The target is the GFO/IDH/MocA-like oxidoreductase domain-containing protein from Caldilineae.

Target sequence: MQLVNSWFNFYLSPENSRNIRLDASLVGGSLWDVGVYPNSMAITMIDQGAPRSVFASQIVGESGVDVAMRGQLVFGNGAVGQVSSGFRTPFREGALIVGDEGILNLVEPWKPGLKGEPSRMVLTGRSGADEEIVTPAIDPYLCEVQAMEACVLDGAAPVVPLSLRRAFLQSALAQYASAASGEAVTLRV

Starting minibinder: MKLVSATYISDDIMLFVFEDDDTGELTPFAAMKDDDGDWEVLSPDGEVFVLDDFLNEELEEILNS

This is the structural model for those sequences.
Amino acid sequence: MQLVNSWFNFYLSPENSRNIRLDASLVGGSLWDVGVYPNSMAITMIDQGAPRSVFASQIVGESGVDVAMRGQLVFGNGAVGQVSSGFRTPFREGALIVGDEGILNLVEPWKPGLKGEPSRMVLTGRSGADEEIVTPAIDPYLCEVQAMEACVLDGAAPVVPLSLRRAFLQSALAQYASAASGEAVTLRV
Amino acid sequence: MKLVSATYISDDIMLFVFEDDDTGELTPFAAMKDDDGDWEVLSPDGEVFVLDDFLNEELEEILNS
């Protein structure tokens, strides 16, 4: 596995001042609100624990929270996660899982699960031939920032070990720190 | 350093921010419960501390209440 590219974005009006997603005193922000989904996807699919190096950039809104976060996660085996979240675009979610044998496109990995609808995946092999795979609906709150692959493929509620939960938080903290400093953060994991 | 923000995002996770007394720089941290119910603190550079070793009385009062 070489790359996981994943995103979760939607539009949240800046004039909605009562929305907790825009309230810094309630730890609002696009990464904490929805960026946890792409972040957990990359960490889980790459399966190397926390990234070794994180670089991120953000757009800070008028309320002082990130209204966009874009992170690059470099793992110990050289795999890369590229993740983004935001409140300033039309709704878009997805993940691309890229390896030398093919590309797995998780078309709407979270939206159908939130509504109890089946998820859709497209596998593209080296020949460029596509295969569509439809998976059972799952409850995304059982999957939170946890291992999405097991929920999507097997339909079971995953048990997320402490080390994986820690890796998710370490990555999220490092993205905020990197975005604030403008420099990469090295994690000793 | 001075604790300037602390908010639970779940029963097992608190996000908090420290301000440097000299520069005013804000640094985010997280606390999370392990499987035994004990708190650990996560820094942005990936260090993990047990709560007692972190040495912040205000945070300990919040998390142990």

All structures and binding outcomes here are computational estimates, and none has been measured.

Each round mutates the parent, the best binder so far. Binder G46, in strand 5, makes a backbone hydrogen bond to target Q170. Does G46->Q help or harm binding?

Prediction: It harms binding, and the parent stays. The mutant has no reliable placement on the target, so its contacts cannot tell us why. Glycine may permit a close approach or a backbone shape that glutamine makes difficult.

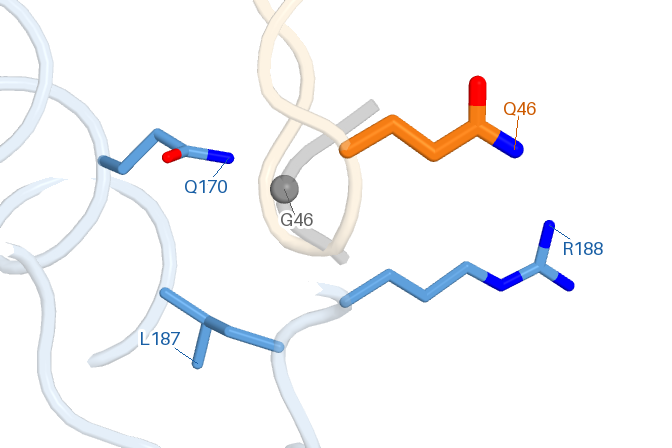
Binder G46->Q beside target Q170, L187 and R188, with the old side chain in gray, the new one in orange and target residues in blue. Dashes in these pictures mark polar contacts in a single prediction; the text follows the consensus of the predictions, so the two can differ.

Binder F29, in strand 3, only grazes target L173. Following F29->L, how does the binder compare with its parent?

Prediction: It binds worse, so F29 stays. No convincing complex emerges, and so faint a contact hardly explains the loss. Perhaps a large aromatic side chain here supports the binder's own fold.

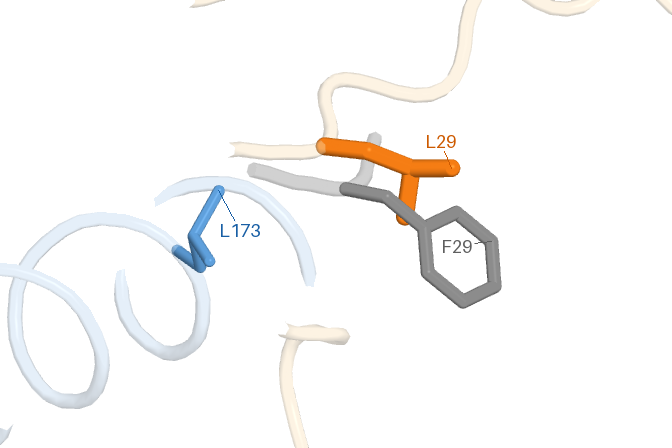
Binder F29->L shown with target L173.

Binder E40, in strand 4, forms a salt bridge with target R166. Would ordering E40->Q give us a better binder?

Prediction: No, a far worse one, with an uncertain binding position. Glutamine keeps roughly the shape of glutamate but lacks its negative charge, which suggests that the charge pairing with target R166 matters. We keep E40.

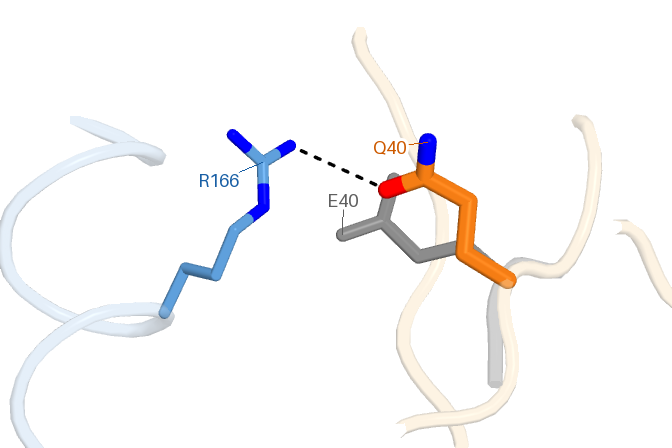
Binder E40->Q shown with target R166.

Further along strand 4, binder L42 rests against R166 and L169 on a target helix. Does L42->E make the binder stickier?

Prediction: No, much less sticky, and the mutation is dropped. There is no dependable complex to inspect. A negative charge near an arginine may look attractive, but it probably cannot replace leucine's nonpolar packing, and stripping water from a carboxylate is costly.

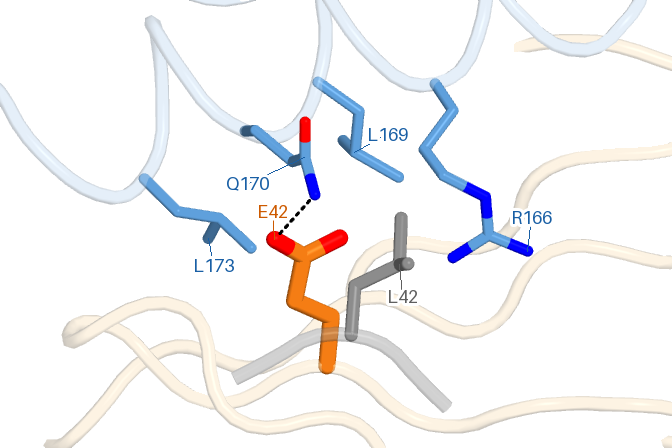
Binder L42->E beside target R166, L169, Q170 and L173.

In binder strand 3, M32 lies against target L162, R165, R166 and L169, while K33 brushes target L162 and R165. In the binder's loops, D35 forms a salt bridge with target R165, and P44 sits on target L173 and A177. What does M32->V/K33->Y/D35->Y/P44->Y do to the interaction?

Prediction: It loosens it greatly, and all four mutations are discarded. The bound arrangement is unresolved. Shortening the methionine, removing the salt bridge or adding bulky rings could each contribute, and this round cannot separate them.

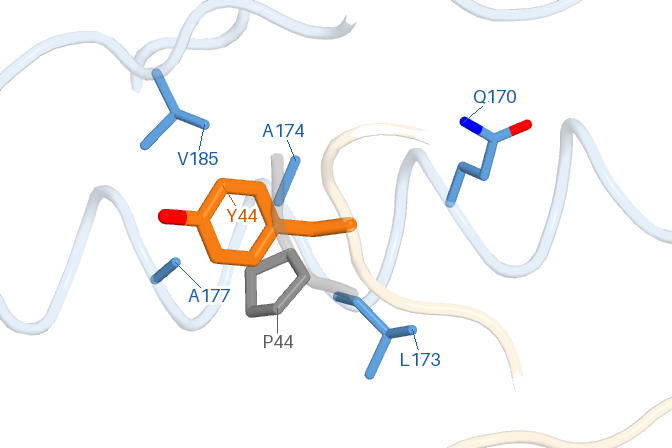
Binder P44->Y beside target Q170, L173, A174, A177 and V185.

Return to binder L42 and its packing against target R166 and L169. If the binder carried L42->P, would binding get stronger?

Prediction: No, it would weaken sharply, so the parent stands. The mutant finds no well-defined seat on the target. Proline lacks a backbone amide hydrogen and restricts the chain's angles, so it may distort strand 4 as well as remove leucine's packing.

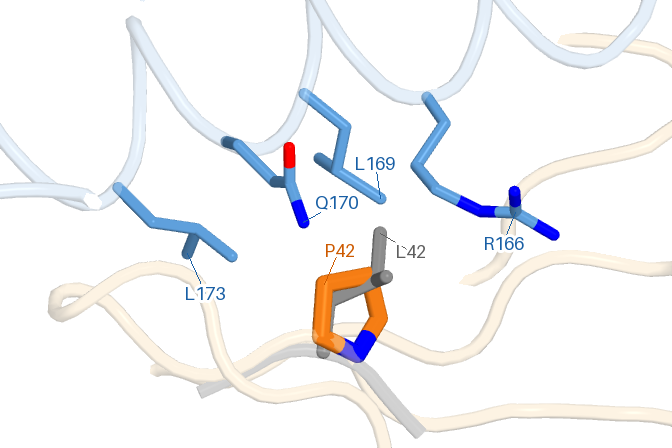
Binder L42->P with target R166, L169, Q170 and L173.

Suppose the same leucine, lying on target R166 and L169, becomes the largest aromatic residue. Does L42->W help or harm binding?

Prediction: It does great harm, and leucine remains. With no trustworthy structure of the pair, we can only infer that being hydrophobic is not enough. Tryptophan's broad, fused rings may be the wrong shape for this spot.

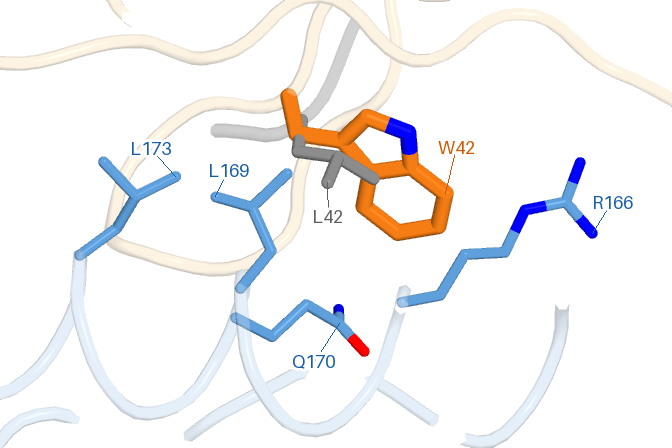
Binder L42->W with target R166, L169, Q170 and L173.

Arginine would put a long, positively charged side chain where binder L42 meets target R166 and L169. Following L42->R, how does binding compare with the parent's?

Prediction: It is far worse, and the mutation is left behind. Again the binder cannot be placed with confidence. Repulsion from target R166 and the loss of a nonpolar partner for target L169 are plausible causes.

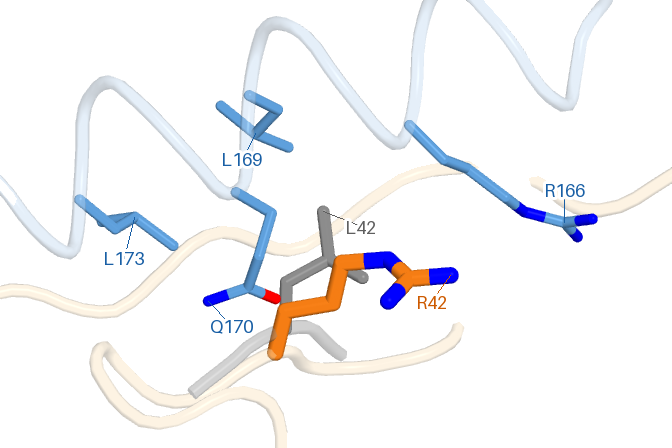
Binder L42->R with target R166, L169, Q170 and L173.

The binder's loop residue P44 nestles against target L173 and A177. Would ordering P44->F, by itself, give us a better binder?

Prediction: No, a much worse binder, so P44 stays. No clear binding mode appears. Proline's compact ring probably fits close to the helix while holding the loop in shape, and phenylalanine may do neither.

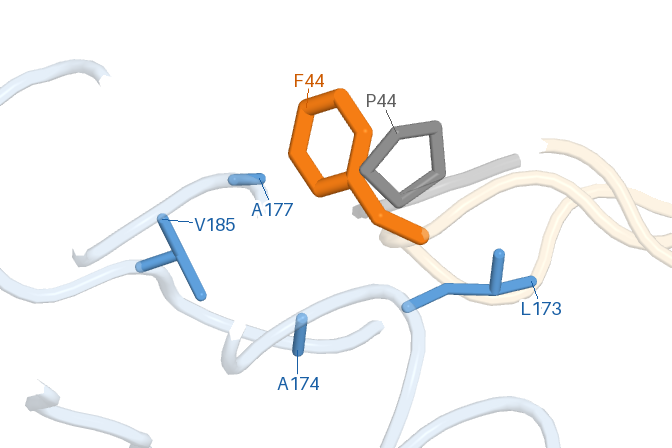
Binder P44->F beside target L173, A174, A177 and V185.

Binder I9, in strand 1, has no consistent contact with the target. Does I9->Y make the binder stickier?

Prediction: Yes, stickier, and this becomes the parent. Y9 packs against target W32 and forms a hydrogen bond with that residue's backbone. Tyrosine seems to span a gap that isoleucine cannot, offering a ring for the aromatic surface and a hydroxyl for the polar main chain.

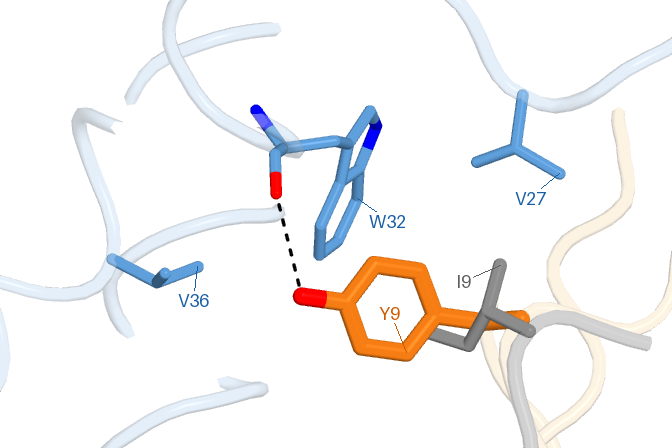
Binder I9->Y beside target V27, W32 and V36.

In this parent, binder I13 in strand 2 touches target L169, K33 skims target L162 and R165, and P44 sits on target L173 and A177. Binder loop residue D45 holds target R188 through a salt bridge and a hydrogen bond between backbones. What does I13->W/K33->R/P44->K/D45->Y do to the interaction?

Prediction: It loosens it severely, and the set is rejected. The complex is too uncertain to read. Losing P44 is a reasonable suspect, given the result with phenylalanine alone, but any of the other mutations could share the blame.

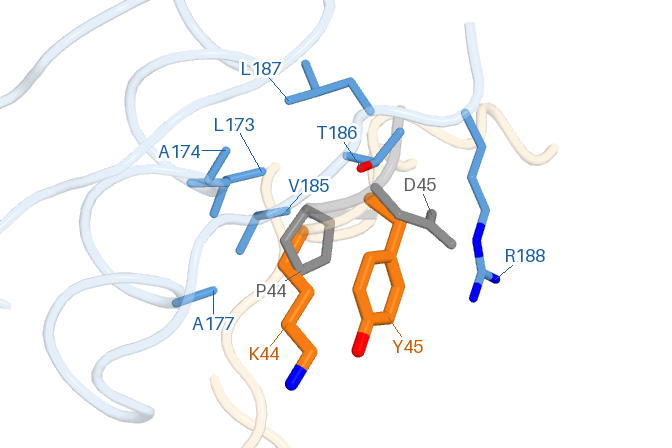
Binder P44->K/D45->Y with target L173, A174, A177 and V185 through R188.

Binder P28, in strand 3, leans on target L173. If the binder carried P28->Q, would its binding get stronger?

Prediction: Yes, it would, and Q28 joins Y9 in the parent. Glutamine keeps the contact with target L173 and adds both packing and a hydrogen bond with target W32. Its reach and polar amide probably explain the gain, though removing a proline from a strand may also help.

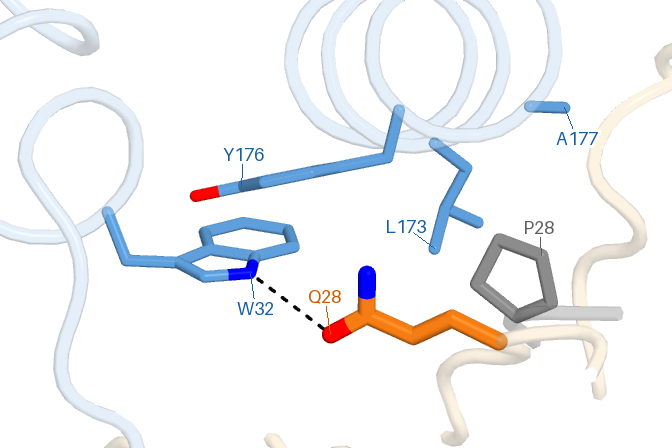
Binder P28->Q beside target W32, L173, Y176 and A177.

Binder D45 still has its salt bridge and backbone hydrogen bond with target R188. Does D45->N help or harm binding?

Prediction: Neither, really, and the parent is unchanged. N45 loses the salt bridge but preserves the bond between backbones. This charge therefore looks dispensable, in contrast to that of binder E40, where a similar swap from acid to amide is predicted to be very costly.

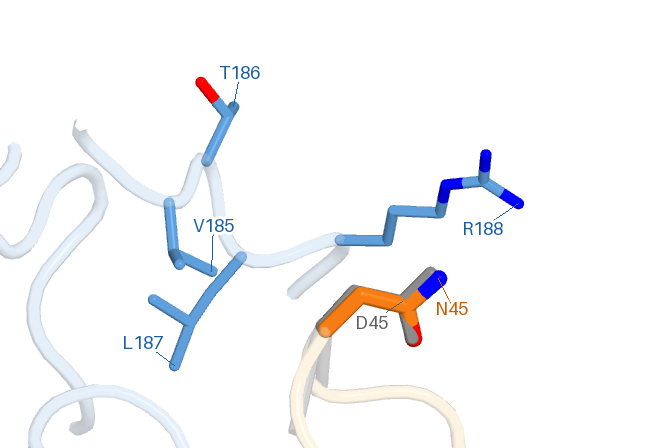
Binder D45->N beside target V185, T186, L187 and R188.

Binder L42 contacts target R166 and L169, and P44 contacts target L173 and A177. Binder D45 and E47, the latter in strand 5, both form salt bridges with target R188, with D45 adding its backbone bond and E47 some packing. Following L42->A/P44->I/D45->E/E47->D, how does the binder compare with its parent?

Prediction: It binds far worse, and nothing is carried forward. A42 reaches target L169 but no longer R166, while I44 touches target L173, A174 and A177. E45 makes no lasting contact, and D47 scarcely reaches target R188.

Elsewhere, binder T7 loses target S25 and L26, and binder Q28 loses target L173. Binder D12 gains a salt bridge with target R165, and binder A30 meets target L169. Such scattered changes suggest that the whole binder shifts, and we cannot assign the loss to one mutation.

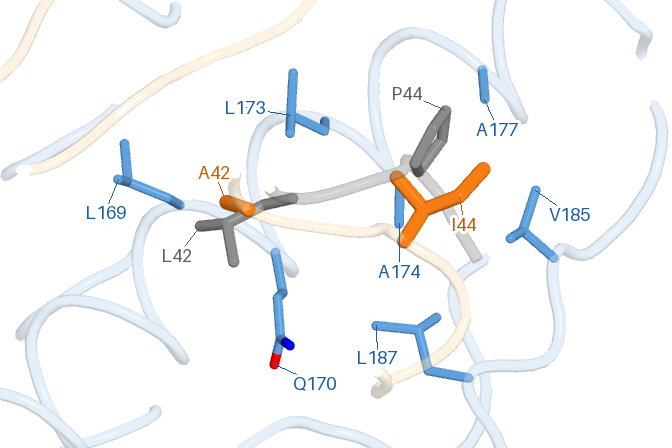
Binder L42->A/P44->I with target L169, Q170, L173, A174, A177, V185 and L187.

Now take binder E47 alone, with its packing and salt bridge at target R188. Would ordering E47->L give us a better binder?

Prediction: No, an equivalent one, so E47 stays. Leucine gives up the salt bridge but still lies against target R188. Arginine has a hydrocarbon stretch as well as a charged tip, and packing against it may be enough here.

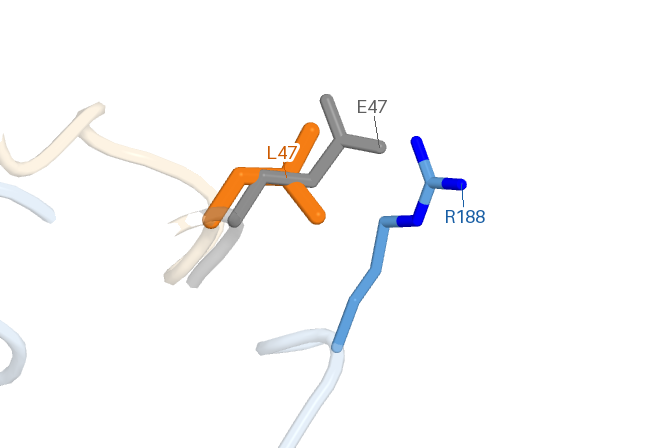
Binder E47->L shown with target R188.

Binder L42 continues to rest on target R166 and L169. Does L42->Y make this parent stickier?

Prediction: No, about equally sticky, and we keep leucine. Y42 retains both contacts and adds a hydrogen bond to target R166. Binder A30 gains contact with target L169 as binder I13 loses it, and binder M32 and D34 part from target L162. These gains and losses may cancel. Tyrosine's narrower ring and its hydroxyl may suit the site better than tryptophan does, although the two mutations have different parents.

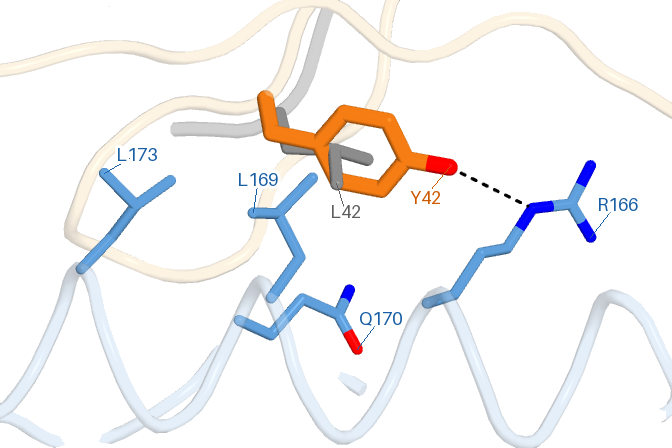
Binder L42->Y with target R166, L169, Q170 and L173.

Binder L15, in strand 2, packs against target V27 and W32, and F29 grazes target L173. Binder D35 forms a salt bridge with target R165, and D45 has its salt bridge and backbone bond with target R188. What does L15->V/F29->W/D35->Q/D45->W do to the interaction?

Prediction: It tightens it, and all four mutations are kept. V15 and W29 touch the same target residues as their predecessors. Q35 loses its salt bridge and just brushes target L162. W45 also loses its salt bridge, but keeps the backbone bond to target R188 and adds packing against target V185.

Meanwhile, binder Y9 gains target V27, and binder Q28 trades target L173 for Y176. Binder D34 leaves target L162, and binder E40 loses packing against target R166 while keeping the salt bridge. The new nonpolar contacts may outweigh these losses, but no single mutation can take the credit.

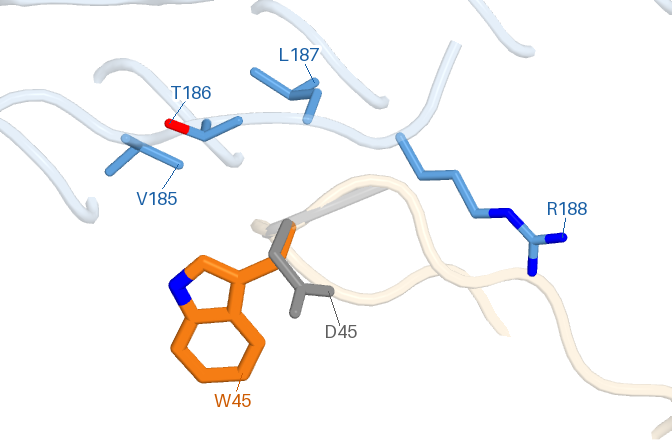
Binder D45->W beside target V185, T186, L187 and R188.

The best design overall carries I9->Y/L15->V/P28->Q/F29->W/D35->Q/D45->W. It is predicted to bind far better than the starting design, and its interface is modelled with confidence.

Final sequence: MKLVSATYYSDDIMVFVFEDDDTGELTQWAAMKDQDGDWEVLSPWGEVFVLDDFLNEELEEILNS

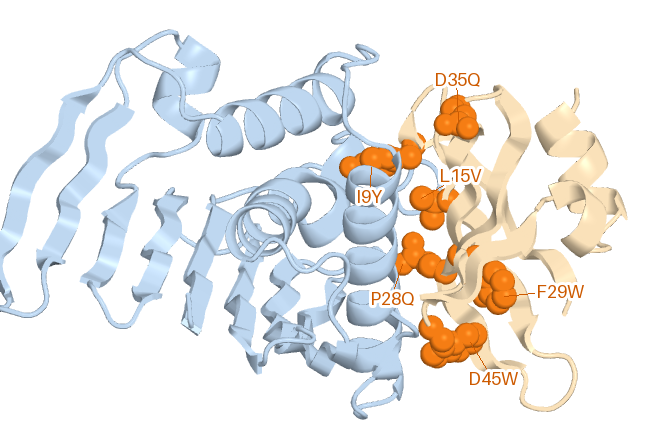
The whole final complex, with the target in pale blue, the binder in pale orange and the side chains that differ from the start as orange spheres.

So what does this target want from a binder? Around target W32, the predictions favor side chains that combine packing with hydrogen bonding: tyrosine at binder position 9 and glutamine at 28, each supported by a single mutation. Binder V15 adds nonpolar contact with target V27 and W32, and binder T7 engages the target loop from S25 to V27.

Along the target's helical surface, they favor a negative charge at binder position 40 for target R166, leucine or tyrosine at 42, proline at 44 and glycine at 46. Binder I13, A30 and M32 supply further nonpolar packing, though none is tested alone. Near target V185 and R188, the favored design keeps a backbone hydrogen bond at binder position 45 and accommodates tryptophan there, while the charge at either binder 45 or 47 appears expendable.

The predictions argue against neutralizing binder E40, putting a charge, proline or tryptophan at 42, or replacing P44 with a bulky ring. They also disfavor glutamine in place of binder G46 and leucine in place of the aromatic residue at 29.